A nanobody against a Solitalea RES superfamily protein

The starting design is a 112-residue nanobody that lays its CDRs and part of its framework against helices, strands and loops of a RES superfamily protein from Solitalea. Every structure and outcome here is computed, not measured.

Target sequence: MNIYRISRNPVINNASVEGRWNLGGSYVKYASESRALACMENLVHMGGILPSADYYLLTIELPANYSCLVLKEDQLPKNWRTNLYYTRRLGDDWYEANESLILQVPSCVMSDEYNFLIHAKHEQFQQVRFKTTPFAFDFRVF

Starting nanobody: EVQLVESGGGLVQAGGSLRLSCVASGITISKRFMAWYRQPPGNERDWVATIFSSFTQYADSVKGRFTVSRDNAKNTLYLQMNSLEPEDTATYYCWDFRRQIWGQGTLVTVSS

Backbone model:
Amino acid sequence: MNIYRISRNPVINNASVEGRWNLGGSYVKYASESRALACMENLVHMGGILPSADYYLLTIELPANYSCLVLKEDQLPKNWRTNLYYTRRLGDDWYEANESLILQVPSCVMSDEYNFLIHAKHEQFQQVRFKTTPFAFDFRVF
Amino acid sequence: EVQLVESGGGLVQAGGSLRLSCVASGITISKRFMAWYRQPPGNERDWVATIFSSFTQYADSVKGRFTVSRDNAKNTLYLQMNSLEPEDTATYYCWDFRRQIWGQGTLVTVSS
Repeated sequence: MNIYRISRNPVINNASVEGRWNLGGSYVKYASESRALACMENLVHMGGILPSADYYLLTIELPANYSCLVLKEDQLPKNWRTNLYYTRRLGDDWYEANESLILQVPSCVMSDEYNFLIHAKHEQFQQVRFKTTPFAFDFRVF
Repeated sequence: EVQLVESGGGLVQAGGSLRLSCVASGITISKRFMAWYRQPPGNERDWVATIFSSFTQYADSVKGRFTVSRDNAKNTLYLQMNSLEPEDTATYYCWDFRRQIWGQGTLVTVSS
């Protein structure tokens, strides 16, 4: 199964800054179920400004029997999109337990679509493969 | 096998109190991210309260009236419900995040 990350830094095994579902310093990276969603997840943080830096598409291949904890939107408070204290603590519980490679979460950007948190400290991370290709945003979306 | 079993529901008059219990087996509940939800008749399941380690959060509709707690020795999660109103009528469920497990629920009916 393939998941997708668009970023300036094509590394998935280092510590991360704080995000919606993780505390700062956690070894977690975000990917999306599709290239289009990965693109949208970047665009919402760009403020309508065409980036001058190089970006990369990471095509991430998960092992066939990857462990996954799936979180559905109906398992969250109605205000989950703004309740970052809640989502960070939930993600931290998953991270510290280290019982699955993946936490699959609802996208805040696109309803009924999912993002994937990849646990770089999980034993199955050694089976994750990825390849990096250059990525250019279409300038018309800015 | 991991199981969550809710109890303590029943019929209560408006203004009354109930304490719900959620007994866990197959997991140790201490410090885990766990929550109470409720499903009013004919409606979607709504979040009520969450406990994680020493932290708690509540839905606005129950703040000041409901208290979530746990007893690690009894491996039991509690929901203390005070000042009950007819709008609190629902089936109440406990949920464990890590196992993605719901209990079967306990019905609370608040009469006017």

Numbering is sequential along each chain, not by an antibody scheme. Binder F33 in CDR1 and F52 and F55 in CDR2 cover the target's helical face from Y85 to D93. In CDR3, F97 sits among target leucines and W94, while binder R98 forms a salt bridge with target D93. Framework residues Y37, D46 and W47 meet the target loop from Q75 to K78.

According to the prediction, the Q57M mutant binds better than the starting design. This CDR2 position trades a hydrogen bond to target N83 for packing against target Y85 and Y86, whose rings plausibly suit a flexible methionine. Although binder W95 loses contact with target L71, this becomes the current lead.

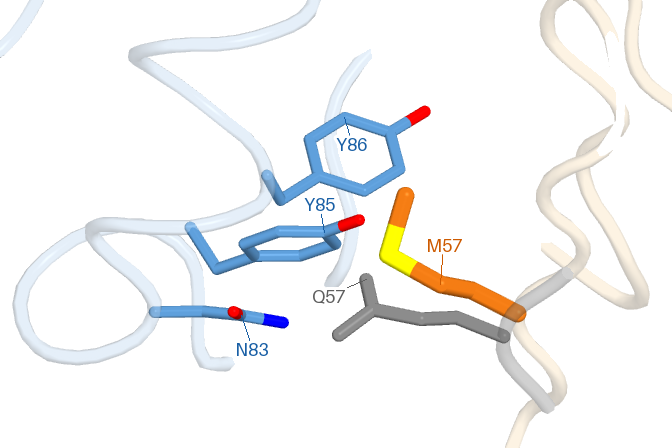
Q57M, with the old side chain in gray, the new one in orange, and target N83, Y85 and Y86 in blue. Only one of the repeated predictions is pictured each time, with dashes for its possible hydrogen bonds; the description keeps to bonds found in a majority of the models.

CDR3 is changed by W95Y+F97Y, and predicted binding suffers. Position 95 still rests on target Q75, but position 97 gives up target L69, L71, D93, W94 and L103 while gaining hydrogen bonds to target Y86 and the Q75 backbone. Lost hydrophobic packing is the likely cost, though neither substitution is isolated. Neither is kept.

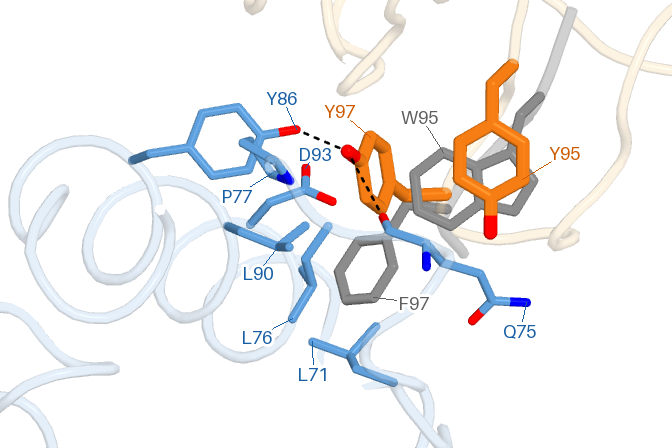
W95Y+F97Y with target L71, Q75, Y86 and L90.

Once F33W+Q100D is made, the modelled interaction is severely undermined, and the pair is dropped. Tryptophan loses the packing on target R89, while aspartate keeps the hydrogen bond to target Q75 but no longer reaches target L69. Either loss could matter.

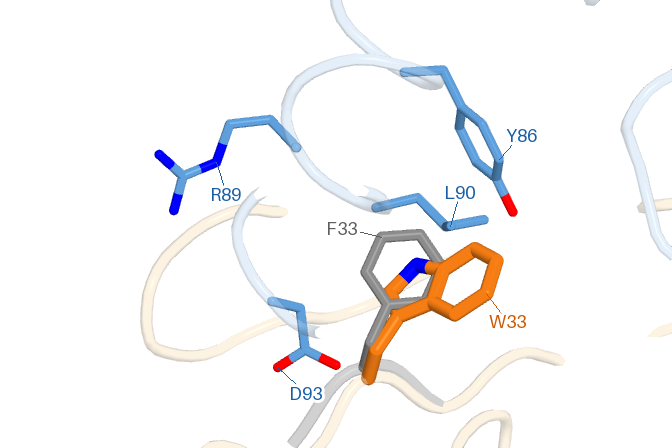
F33W with target Y86, R89, L90 and D93.

Relative to the current lead, F33Y makes the predicted interaction weaker. Tyrosine gains a hydrogen bond to target Y86 but leaves target R89, and binder F52 comes off target D93. Accommodating the hydroxyl seems to disturb both rings, so phenylalanine stays.

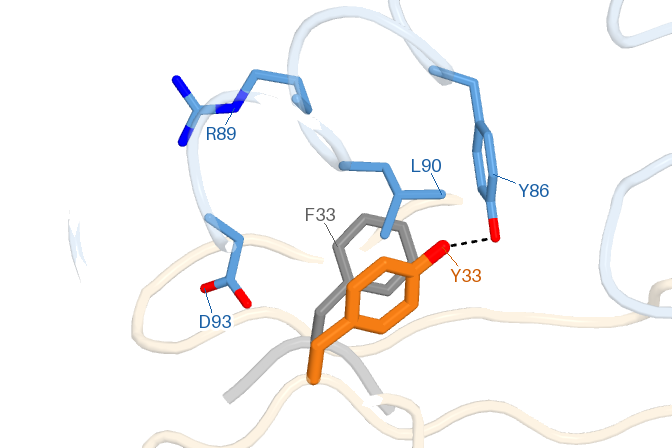
F33Y beside target Y86, R89, L90 and D93.

The F33W+F97H mutant is predicted to bind far worse than the current lead and is discarded. It has no reliable placement on the target, so contacts cannot explain the result. Enlarging one central ring while making another more polar may simply spoil the fit.

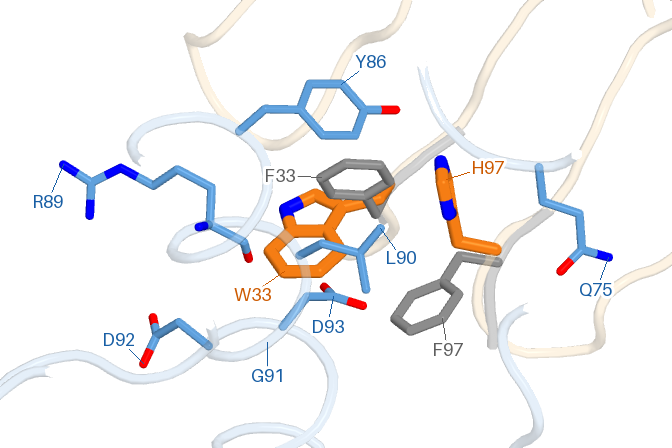
F33W+F97H laid onto the earlier design's pose, with target Q75, Y86, R89, L90 and D93.

The binder is changed by F52Y, and a large gain in predicted binding follows. The ring keeps its packing on target R89 and D93, adds target D92, and hydrogen bonds to both D92 and the D93 backbone. Here a hydroxyl apparently finds partners without sacrificing the ring's contacts. F52Y joins Q57M in the current lead.

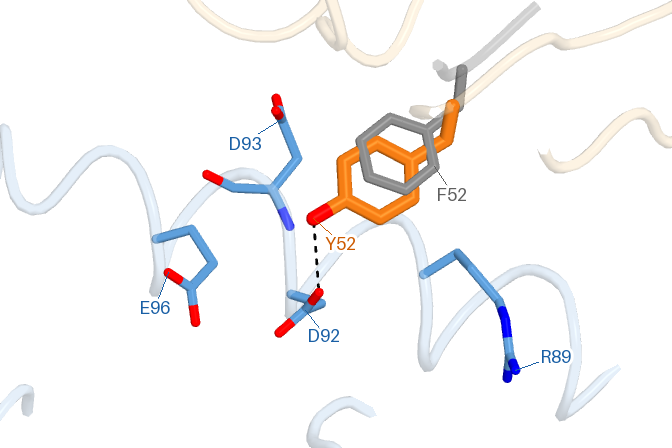
F52Y with target R89, D92 and D93.

With M57Y in place, the computed interaction is weakened, so methionine stays. Tyrosine retains target Y85 and Y86 and also reaches target R89, so the contacts alone do not explain the decline.

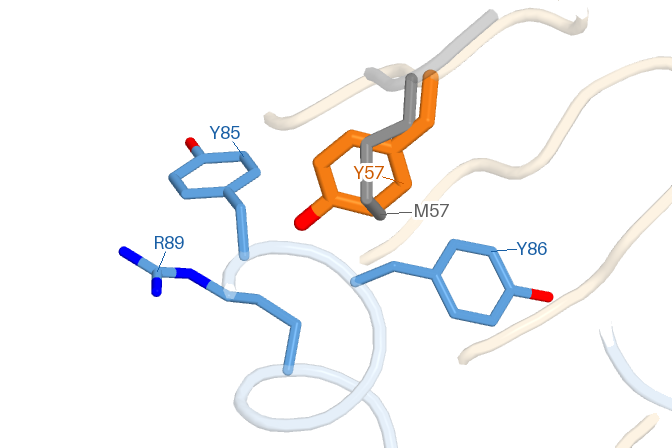
M57Y with target Y85, Y86 and R89.

Compared with the current lead, Y52W makes the predicted interaction much weaker. The indole lies against target Y85 and R89, abandoning the packing and hydrogen bonds at target D92 and D93, probably because it is bulkier and lacks the hydroxyl. A new salt bridge from binder R98 to target E99 does not compensate, and tyrosine is retained.

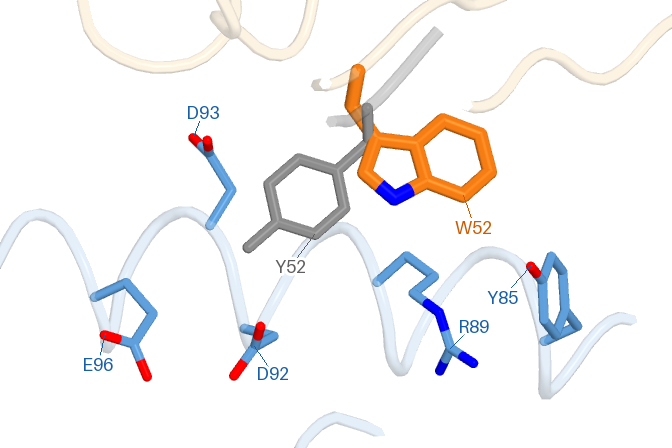
Y52W with target Y85, R89, D92 and D93.

By the prediction, the M57D mutant binds about as well as the current lead, which stands. Aspartate packs against target Y85 only. Binder Y37 replaces binder T50 as hydrogen-bond partner to target Y86, and binder R98 gains a salt bridge to target E99. These shifts may offset the lost packing, so position 57 need not be hydrophobic.

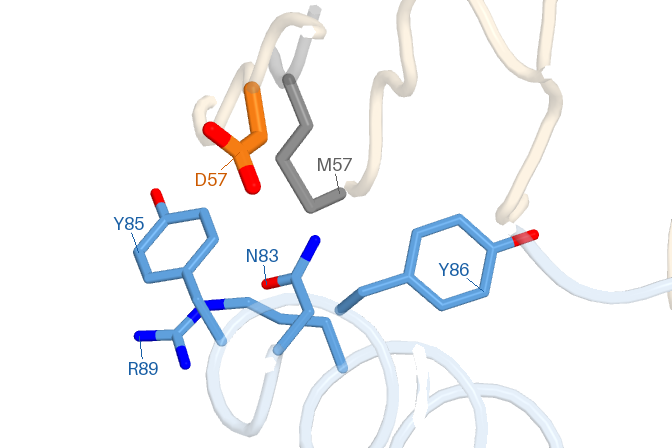
M57D with target N83, Y85, Y86 and R89.

CDR1 is changed by F33N, and predicted binding is badly impaired. Asparagine only grazes target R89, L90 and D93, and binder T50, Y52 and F97 lose contacts too. This suggests that the phenyl ring, which is kept, also supports the surrounding interface.

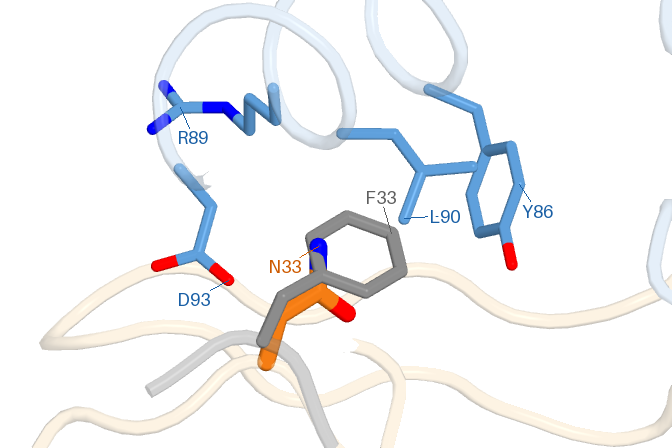
F33N with target Y86, R89, L90 and D93.

Once F33W+Q100I is introduced, the modelled interaction deteriorates sharply, and the current lead is unchanged. No trustworthy pose emerges to interpret. Every mutant carrying F33W has fared far worse, which points toward excess bulk at that position, but each also carries another substitution.

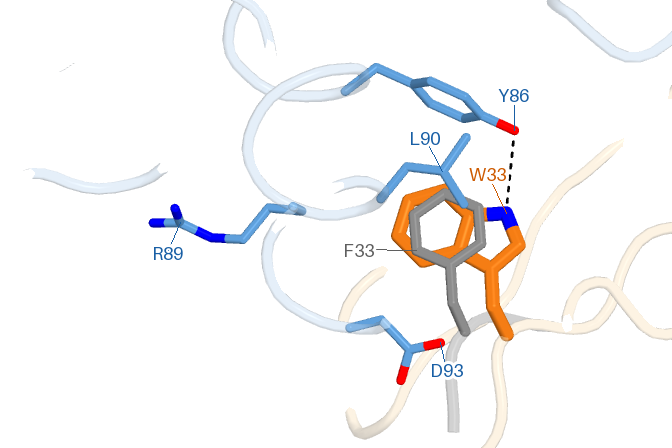
F33W shown against target Y86, R89, L90 and D93.

Relative to the current lead, F55L makes the predicted interaction neither stronger nor weaker, and it is not adopted. Phenylalanine rests on target Y85, whereas leucine merely brushes target Y85 and R89, so that packing seems to contribute little.

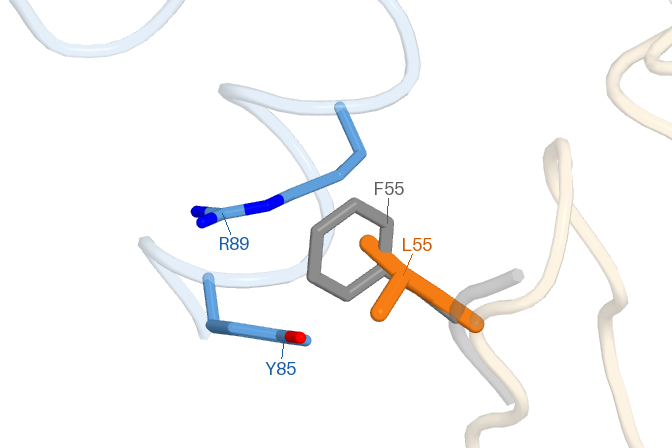
F55L with target Y85 and R89.

The Y52R mutant is expected to bind worse than the current lead and is set aside. Arginine forms salt bridges with target D92 and D93, but loses tyrosine's packing on target R89 and its hydrogen bond to the D93 backbone. Matching the charge of this acidic patch appears to be worth less than a rigid ring with a well-placed hydroxyl.

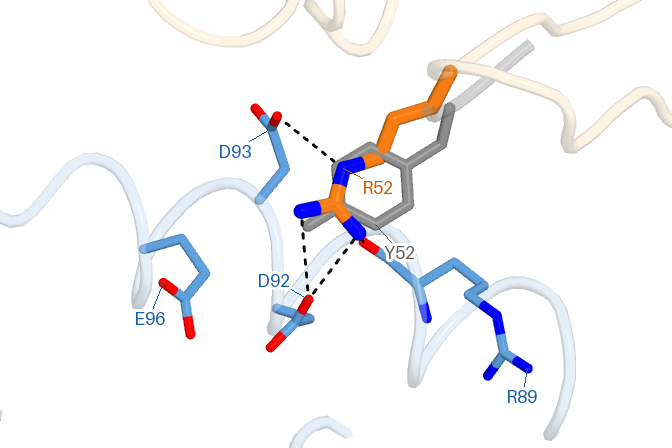
Y52R with target R89, D92 and D93.

The binder takes W95A+R98S, and computed binding falls steeply. Alanine loses target Q75 and finds no stable partner, while serine replaces the salt bridge and packing at target D93 and A97 with a hydrogen bond to D93. Binder F97 also slips off target L69 and D93, and gains elsewhere, including a salt bridge from binder R32 to target D93, fall short. The cost cannot be divided between the two substitutions, and both are dropped.

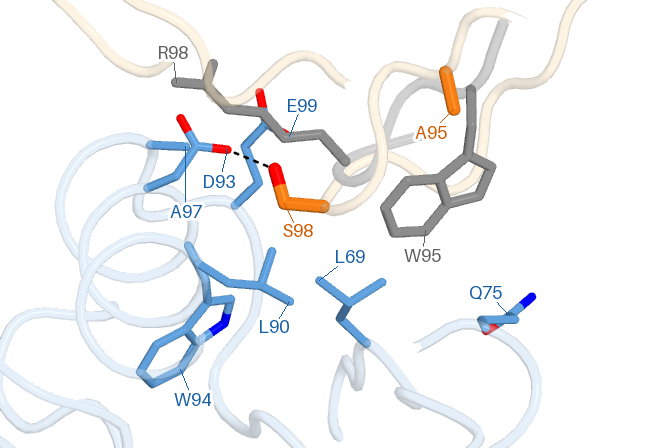
W95A+R98S with target Q75, D93 and A97.

Once T50F+M57S is made, the predicted interaction is strengthened, and this becomes the current lead. In CDR2, phenylalanine exchanges threonine's hydrogen bond to target Y86 for broader packing across target Y85, Y86 and R89, while serine touches only Y85. Binder Y37 now hydrogen bonds to target Y86, and the binder F33 backbone to target D93, although the salt bridge from binder D46 to target K78 is among the contacts lost. The small serine may make room for the new ring, but neither substitution can be credited alone.

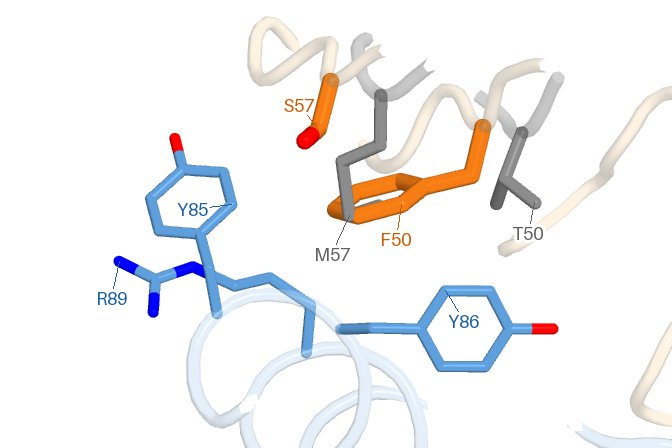
T50F+M57S with target Y85, Y86 and R89.

Against the current lead, F97S makes the modelled interaction far weaker and is not kept. Phenylalanine is nestled among target L69, L71, L90, D93 and W94, whereas serine scarcely reaches L69, and the nanobody sits differently. The ring probably anchors the pose in this hydrophobic patch.

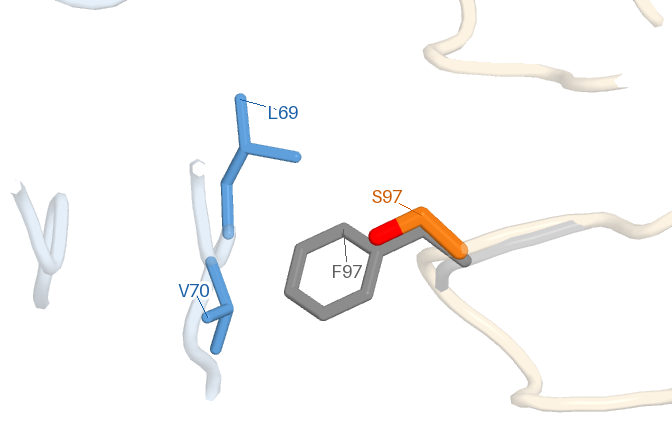
F97S with target L69 and V70, the old binder laid onto the new pose.

The best design overall carries T50F+F52Y+Q57S relative to the start. It is predicted to bind far better than the starting nanobody, with a confidently modelled interface.

Final nanobody: EVQLVESGGGLVQAGGSLRLSCVASGITISKRFMAWYRQPPGNERDWVAFIYSSFTSYADSVKGRFTVSRDNAKNTLYLQMNSLEPEDTATYYCWDFRRQIWGQGTLVTVSS

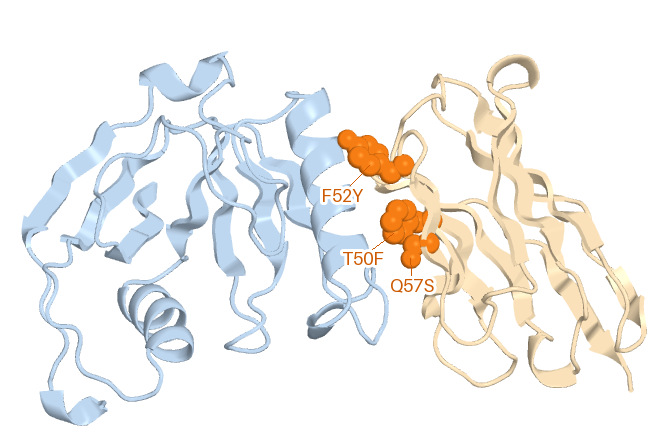
The whole final complex, with the target pale blue, the binder pale orange, and side chains that differ from the start as orange spheres.

For this target, the predictions favor an aromatic core on the binder: phenylalanine at 97 for the leucine-rich patch, phenylalanine at 33 against the helix, and tyrosine at 52 to pack against target R89 while hydrogen bonding to target D92. They also favor phenylalanine at binder position 50 together with serine at 57, over target Y85 and Y86. Binder W95, R98 and Q100 are worth retaining, though the evidence comes only from paired substitutions.

There is more latitude at binder position 55, which accepts leucine, and at 57, where aspartate matches methionine although tyrosine does worse. The predictions disfavor small polar residues or added hydroxyls at 33 and probably 97, tryptophan or arginine at 52, and probably tryptophan at 33. At these core positions, a new hydrogen bond or salt bridge appears to pay only when the existing ring packing survives.